Swaps in a nanobody against a TraR/DksA family regulator

The target was a TraR/DksA family transcriptional regulator from Myxococcota, possibly one domain of it.

Target sequence: MADKKNTTEASEDLDAFEYEEEAELTREDISRLREKLHAERESVKARIERHMAEAMADTDNLPDEMDIATRQSEQAYILRLADKEKKLLREIDHALGKFERGSYGVCEGTGDPIGLKRLELRPWTRYSIEYKEQLEREKGRHR

Starting nanobody, numbered sequentially like the target: DVQLQASGGGSVQAGGSLRLSCVASQNVLNLGSSGWYRQVPGSQRERVALIGEVKTLYAGSVEGRFTISRDNAKNSIYLQMNNLKPEDSAVYYCRAVTFRTYWGQGTQVTVSS

Computed backbone of the complex, before any changes:
């Protein structure tokens, strides 16, 4: 059984760690977060398909130029939503790839752990909250 | 039990070079983020160089002089330190971050003027 070996690593001696232990992910955390990402991935794909269908829907009986203009604005809005969801899908796929590379939960800006609380809220995030705040301070100073 | 062993420190005169090595007992340096940190007594550890999934980063004070590299076959990372300055004197530590954080024992670098 593949899962009985893995609890031994959770008991790993942390004497070499003089720093925060709160950032470590357990095997159960990893499994749960990976499943959450797969579920979100399927949800996002379904939303993209629905938005695309809505944007392409035939709207019979639009005889008025104002109705046509309104419909075109609605289509543009729906397509922008689909585009945002496609970007989210790419972030989810990137995050799923990090499990294969062993880098899931590692901040791409600092190399530090992102932290379980942030990952539970946004499992596809690339960066820790601290790093994102640093970037905003730097960009705000140079806009 | 994962162990990181840093080595290659020593004493050199300013302008000299050293190459630090860090070897892992298990395959943790090939995954996630790996890097070198240094600490002067009484100060916080500071990041010197990081080799990650997406990019390589250096502290501003060492950019252009230090080069981090990785050898996946040997479970090792390296720090080539050129044009060393007295302010580079510190204990150097390697670190690996995957699902867990691992630290090596330090290796002393001393640069005399």
């Amino acid at each position: 059984m593949a899962d009985k070996k893995n609890t031994t690593e959770a008991s790993e001696d942390l004497d070499a760690f003089e720093y925060e232990e709160e950032a470590e992910l357990t095997r159960e955390d990893i499994s749960r977060l990976r499943e959450k990402l797969h579920a979100e991935r399927e949800s996002v794909k379904a939303r993209i398909e629905r938005h695309m269908a809505e944007a392409m829907a035939d709207t019979d009986n639009l005889p008025d130029e104002m109705d046509i203009a309104t419909r075109q604005s609605e289509q543009a809005y729906i397509l922008r939503l689909a585009d945002k969801e496609k970007k989210l899908l790419r972030e989810i796929d990137h995050a799923l790839g990090k499990f294969e590379r062993g880098s899931y939960g590692v901040c791409e800006g600092t190399g530090d752990p992102i932290g379980l609380k942030r990952l539970e809220l946004r499992p596809w995030t690339r960066y820790s909250i601290e790093y994102k705040e640093q970037l905003e301070r730097e960009k705000g100073r140079h806009r | 039990d994962v162990q990181l062993q840093a080595s290659g420190g020593g004493s050199v005169q300013a302008g000299g070079s050293l190459r630090l090595s860090c070897v892992a007992s298990q395959n943790v340096l090939n995954l996630g983020s790996s890097g070198w940190y240094r600490q002067v007594p009484g100060s916080q550890r500071e990041r010197v160089a990081l080799i990650g999934e997406v990019k390589t980063l250096y502290a501003g004070s060492v950019e252009g002089r230090f080069t981090i590299s990785r050898d996946n076959a040997k479970n090792s990372i390296y720090l080539q330190m050129n044009n060393l300055k007295p302010e580079d004197s510190a204990v150097y530590y390697c670190r690996a971050v995957t699902f867990r954080t691992y630290w090596g024992q330090g290796t002393q670098v001393t640069v005399s003027s």

All structures and changes in binding were computed, and none was checked by experiment.

Trial 1 swapped the binder's valine 97 to tyrosine and phenylalanine 99 to tyrosine, and predicted binding deteriorated sharply. In CDR3, Val97 had rested against the target's Val106 and Pro113. The binder's Phe99 had packed against target Ile30 and Gly102 and made a backbone hydrogen bond with Leu25. The variant could not be placed reliably, so neither swap could be blamed individually.

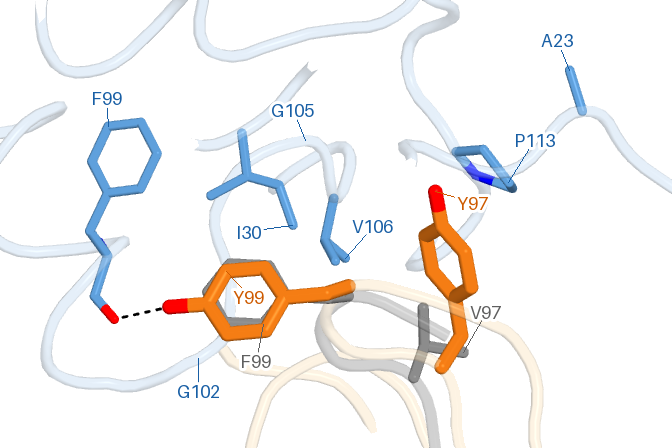
Phenylalanine 99 to tyrosine and valine 97 to tyrosine near target Ile30, Gly102, Val106 and Pro113, with old side chains gray, new ones orange and target residues blue. In every panel, a dashed line is a polar contact in that particular model; the description keeps to bonds found in a majority of the models.

Trial 2 changed valine 54 to glutamine, valine 97 to arginine and arginine 100 to serine. The predicted direction of binding was steeply downward. Val54, in CDR2, had only grazed target Glu108, but Arg100 had formed a salt bridge with target Glu24. No dependable pose emerged. Losing that bridge and bringing a charge to the nonpolar patch at target Val106 were both plausible costs.

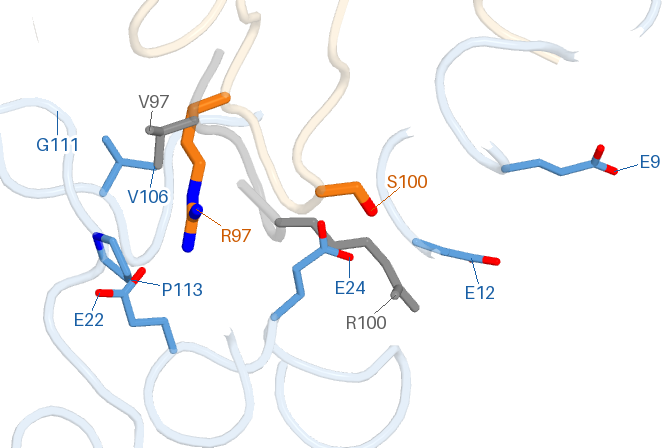
Valine 97 to arginine and arginine 100 to serine near target Glu24, Val106 and Pro113.

Trial 3 engineered leucine 31 to methionine, glutamate 53 to tyrosine and arginine 95 to tyrosine into the parent sequence, the best design so far, and greatly loosened modelled binding. Leu31, in CDR1, had lain against target Arg101 and Gly102. Glu53 and Arg95 had formed salt bridges with target Arg101 and Asp112, respectively. Neutral tyrosines could replace neither bridge, which may be why the variant's position was uncertain.

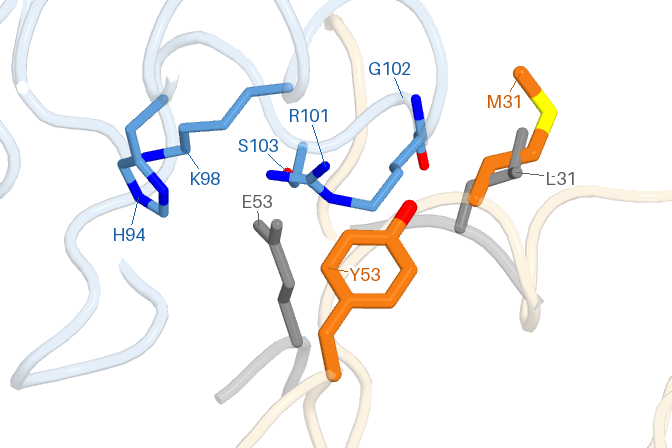
Glutamate 53 to tyrosine and leucine 31 to methionine, laid onto the earlier pose near target Arg101, Gly102 and Ser103.

In trial 4, following asparagine 30 to threonine and glutamate 53 to aspartate, predicted affinity was roughly maintained. Binder position 30 made no lasting contact either way. The shorter Asp53 kept the salt bridge to target Arg101 and the hydrogen bond to Ser103 while escaping the like charge of Glu108, but the binder's Ser33 lost its packing on target Gly111. The starting design remained the parent sequence.

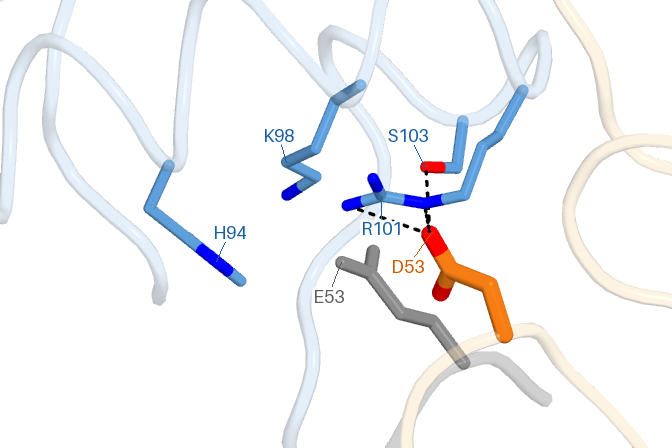
Glutamate 53 to aspartate near target Lys98, Arg101 and Ser103.

Trial 5 tested threonine 98 to proline and phenylalanine 99 to methionine, which on this prediction made binding far weaker. Thr98 had only brushed target Gly102, Tyr104 and Val106, and no trustworthy complex was obtained. Proline restricts the backbone and may have distorted CDR3, while methionine offered no flat ring to set against target Ile30 and Gly102.

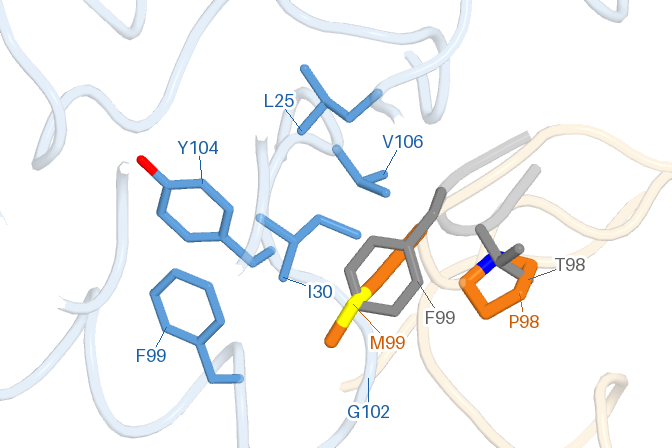
Phenylalanine 99 to methionine and threonine 98 to proline near target Leu25, Ile30 and Gly102.

Trial 6 combined glutamate 53 to aspartate, valine 97 to tyrosine and threonine 101 to serine. With these in place, predicted binding rose, and the variant became the parent sequence. Tyr97 kept valine's contacts and also reached target Ala23, packing against it and hydrogen bonding to its backbone. Asp53 behaved as in trial 4, and binder position 101 stayed peripheral. The pose shifted, and the framework's Arg47 traded a hydrogen bond to target Thr110 for a salt bridge with Asp112. Tyrosine's longer reach was a likely contributor, although its failure in trial 1 showed that the accompanying swaps mattered.

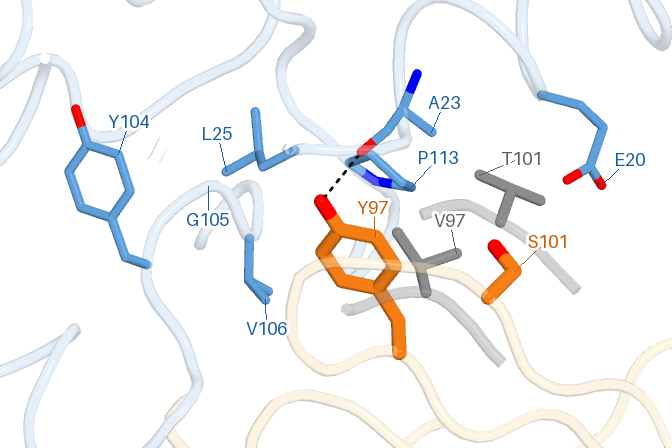
Valine 97 to tyrosine and threonine 101 to serine near target Glu20, Ala23, Val106 and Pro113.

Trial 7 made the swaps valine 54 to lysine, tyrosine 97 to valine and serine 101 to threonine, and predicted binding deteriorated severely. No credible pose was found. Valine could not supply Tyr97's hydrogen bond to target Ala23. Yet trial 4 had held together with Val97 and Thr101, so suspicion also fell on Lys54, which replaced a valine packed against target Glu108.

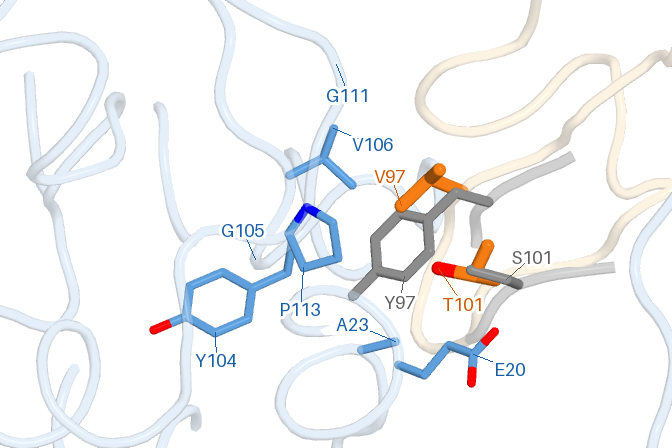
Tyrosine 97 to valine and serine 101 to threonine near target Glu20, Ala23, Val106 and Pro113.

Trial 8 changed valine 54 to tyrosine and leucine 57 to asparagine. The computed direction of binding was upward, and both swaps were carried forward. Tyr54 extended from target Glu108 to His94 and Lys98 and hydrogen bonded to Arg101. Asn57 still packed against target Thr110, as leucine had, and its amide added a hydrogen bond to the backbone of Gly109. These gains apparently outweighed losses elsewhere, including the bond from binder Asp53 to target Ser103.

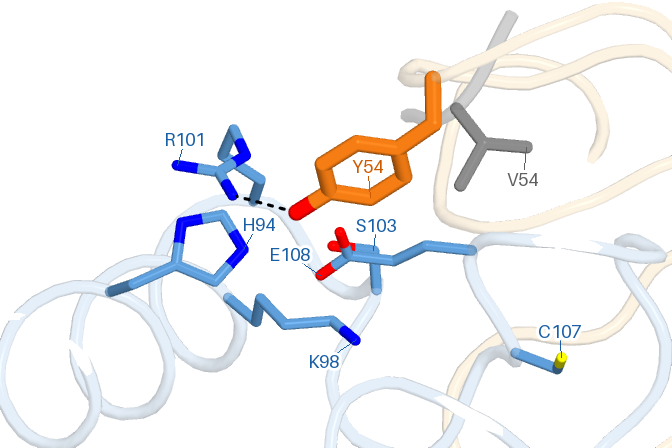
Valine 54 to tyrosine near target His94, Lys98, Arg101 and Glu108.

Trial 9 introduced asparagine 57 to glutamate, arginine 95 to lysine and phenylalanine 99 to leucine, which markedly loosened predicted binding. The variant had no convincing placement. Glutamate could not donate a hydrogen bond to the target backbone as Asn57 had, lysine might have bridged target Asp112 less well than arginine, and leucine removed the ring lying against the target's Ile30 and Phe99. Any of these could have contributed.

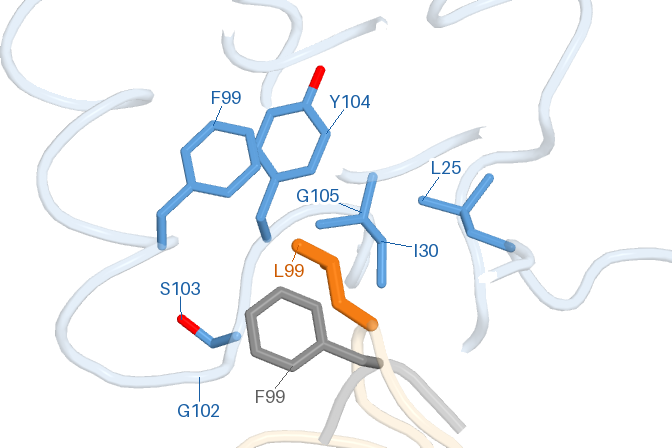
Phenylalanine 99 to leucine near target Ile30, Phe99 and Gly102.

In trial 10, after tyrosine 54 to lysine and phenylalanine 99 to tyrosine, modelled affinity decreased greatly. Lys54 kept none of tyrosine's contacts, perhaps because the target's Lys98 and Arg101 repelled it. The pose moved, and Tyr99 lost the backbone bond to target Leu25 while picking up Phe17, Tyr19 and Glu20. Binder Arg47 also lost its bridge to target Asp112.

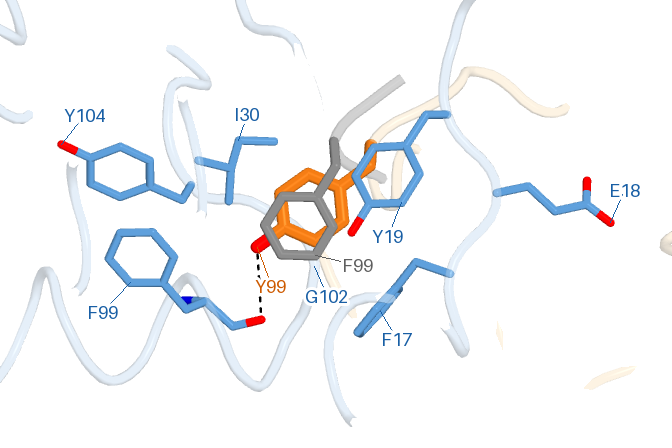
Phenylalanine 99 to tyrosine near target Phe17, Tyr19, Ile30 and Tyr104.

Trial 11 tested threonine 98 to histidine and phenylalanine 99 to tyrosine, which were predicted to make binding weaker. His98 kept threonine's hydrogen bond to the backbone of target Gly102 and packed against that residue. Tyr99 held on to target Leu25 and Ile30 but no longer packed against the target's Phe99 or Gly102. The bulkier histidine may have crowded the neighboring ring.

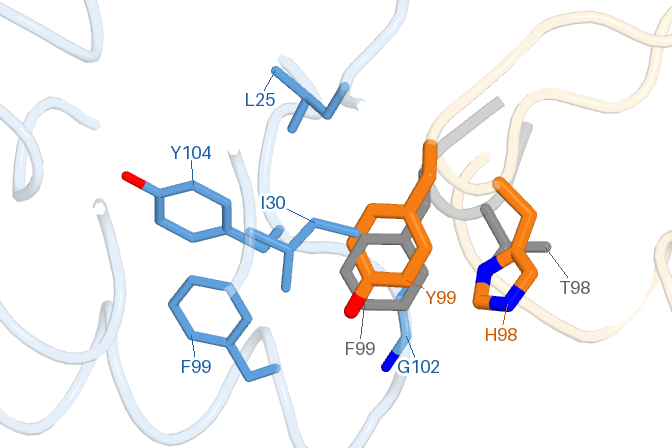
Phenylalanine 99 to tyrosine and threonine 98 to histidine near target Leu25, Ile30, Phe99 and Gly102.

In trial 12, with glycine 32 to arginine and serine 101 to lysine in place, computed binding fell a long way. Gly32 had skimmed the target loop around Gly102 and Ser103, and Ser101 had by now been hydrogen bonded to target Glu24. The pose was unresolved, but there may have been too little room for these long, charged side chains.

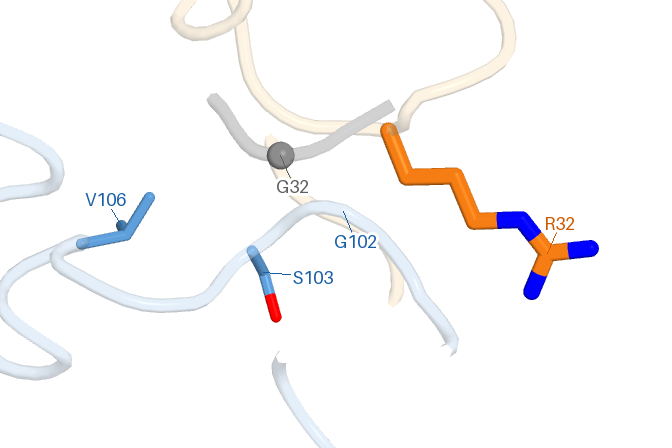
Glycine 32 to arginine, laid onto the earlier pose near target Gly102, Ser103 and Val106.

For trial 13, threonine 56 to isoleucine with phenylalanine 99 to tyrosine, predicted binding persisted about unchanged, and the parent sequence stayed. Neither residue at binder position 56 engaged the target steadily. Tyr99 preserved phenylalanine's contacts and added a hydrogen bond to the backbone of the target's Phe99. Tyrosine could therefore be tolerated here, which suggested that the losses in trials 10 and 11 depended on Lys54 and His98.

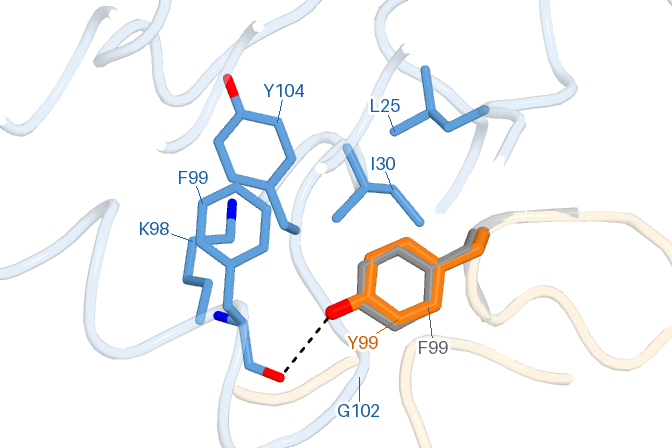
Phenylalanine 99 to tyrosine near target Leu25, Ile30, Phe99 and Gly102.

Trial 14 reverted tyrosine 54 to valine and tyrosine 97 to valine. Predicted binding went sharply downward. Val54 retained only target Glu108, and Val97 only Pro113, giving up Ala23 and Val106. As the pose shifted, the binder's Ser33 lost its hold on target Val106 and Gly111, and its Tyr37 lost a hydrogen bond to Asp112.

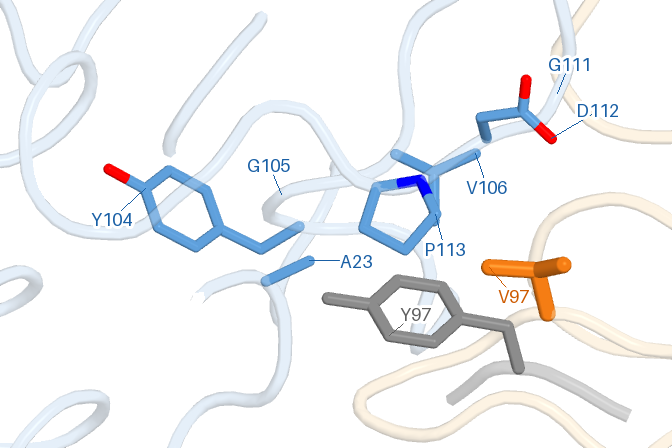
Tyrosine 97 to valine near target Ala23, Val106 and Pro113.

Trial 15 engineered in leucine 50 to asparagine and tyrosine 54 to valine, which tightened modelled binding and gave a new parent sequence. Leu50 had packed against target Gly111 and Asp112, whereas Asn50 stayed on Gly111 and hydrogen bonded to the backbone of Thr110. Val54 again reached only target Glu108, but in the shifted pose binder Asp53 formed a salt bridge with Lys98 and packed against Ser103 and Val106. Tyr54 was thus dispensable in this setting, pointing to the loss of Tyr97 as the likelier problem in trial 14.

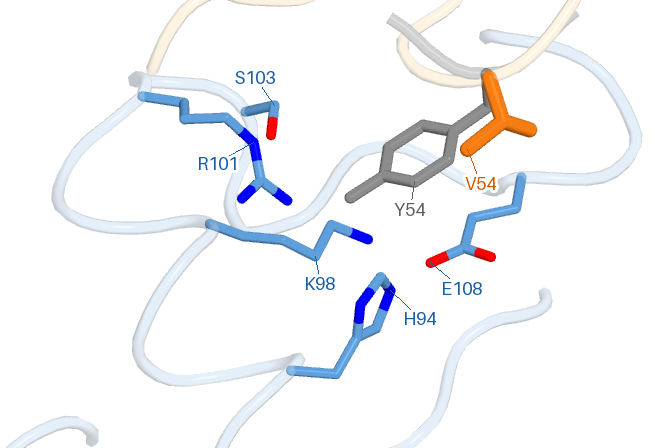
Tyrosine 54 to valine near target His94, Lys98, Arg101 and Glu108.

In trial 16, following leucine 31 to lysine, asparagine 57 to lysine and tyrosine 97 to valine, predicted affinity decreased steeply. The binder adopted a different pose. Lys31, like leucine, made only glancing contact near target Arg101. Lys57 lost asparagine's packing and hydrogen bond at target Thr110, and Val97 again kept only Pro113.

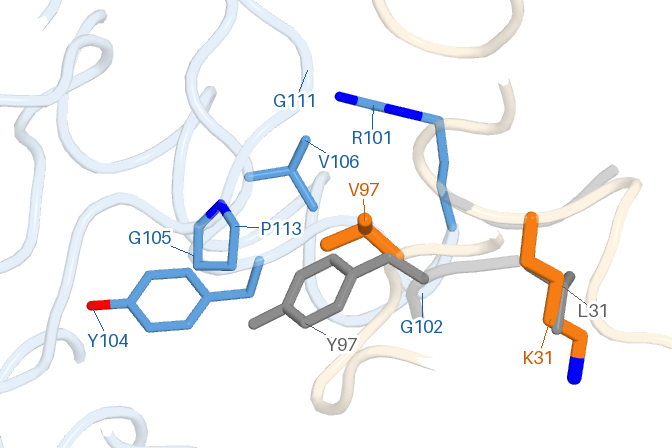
Tyrosine 97 to valine and leucine 31 to lysine near target Arg101, Val106 and Pro113.

The best design came from trial 15 and was predicted to bind far better than the start, with a confidently modelled interface. It carried Asn50, Asp53, Asn57, Tyr97 and Ser101.

Final sequence: DVQLQASGGGSVQAGGSLRLSCVASQNVLNLGSSGWYRQVPGSQRERVANIGDVKTNYAGSVEGRFTISRDNAKNSIYLQMNNLKPEDSAVYYCRAYTFRSYWGQGTQVTVSS

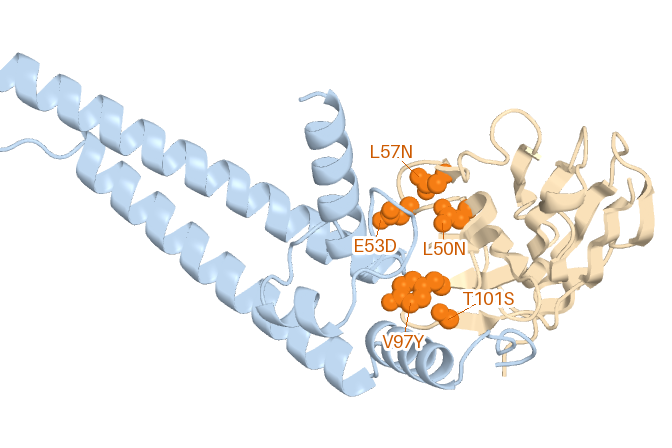
The whole final complex, with the target pale blue, the binder pale orange and side chains that differ from the start as orange spheres.

The predictions favored a binder that gripped the target loop from Gly102 to Pro113 and reached across to Ala23, Glu24 and Leu25. In CDR3, that meant tyrosine at 97 to span target Ala23, Val106 and Pro113, threonine at 98, an aromatic ring at 99 against Ile30, and arginine at 100 beside Glu24. In CDR2, they favored asparagines at 50 and 57 to bond with the loop's backbone, an acid at 53 facing target Lys98 or Arg101, and valine or tyrosine at 54. The binder's Arg47, Arg95 and Tyr37 complemented target Asp112, and its Arg45 paired with Glu20.

The predictions argued against returning binder position 97 to valine, removing the ring at 99, enlarging 32 or 98, replacing Arg95, and putting lysine at 54 or a charge at 57. Because every trial combined swaps, each of these preferences remained an inference.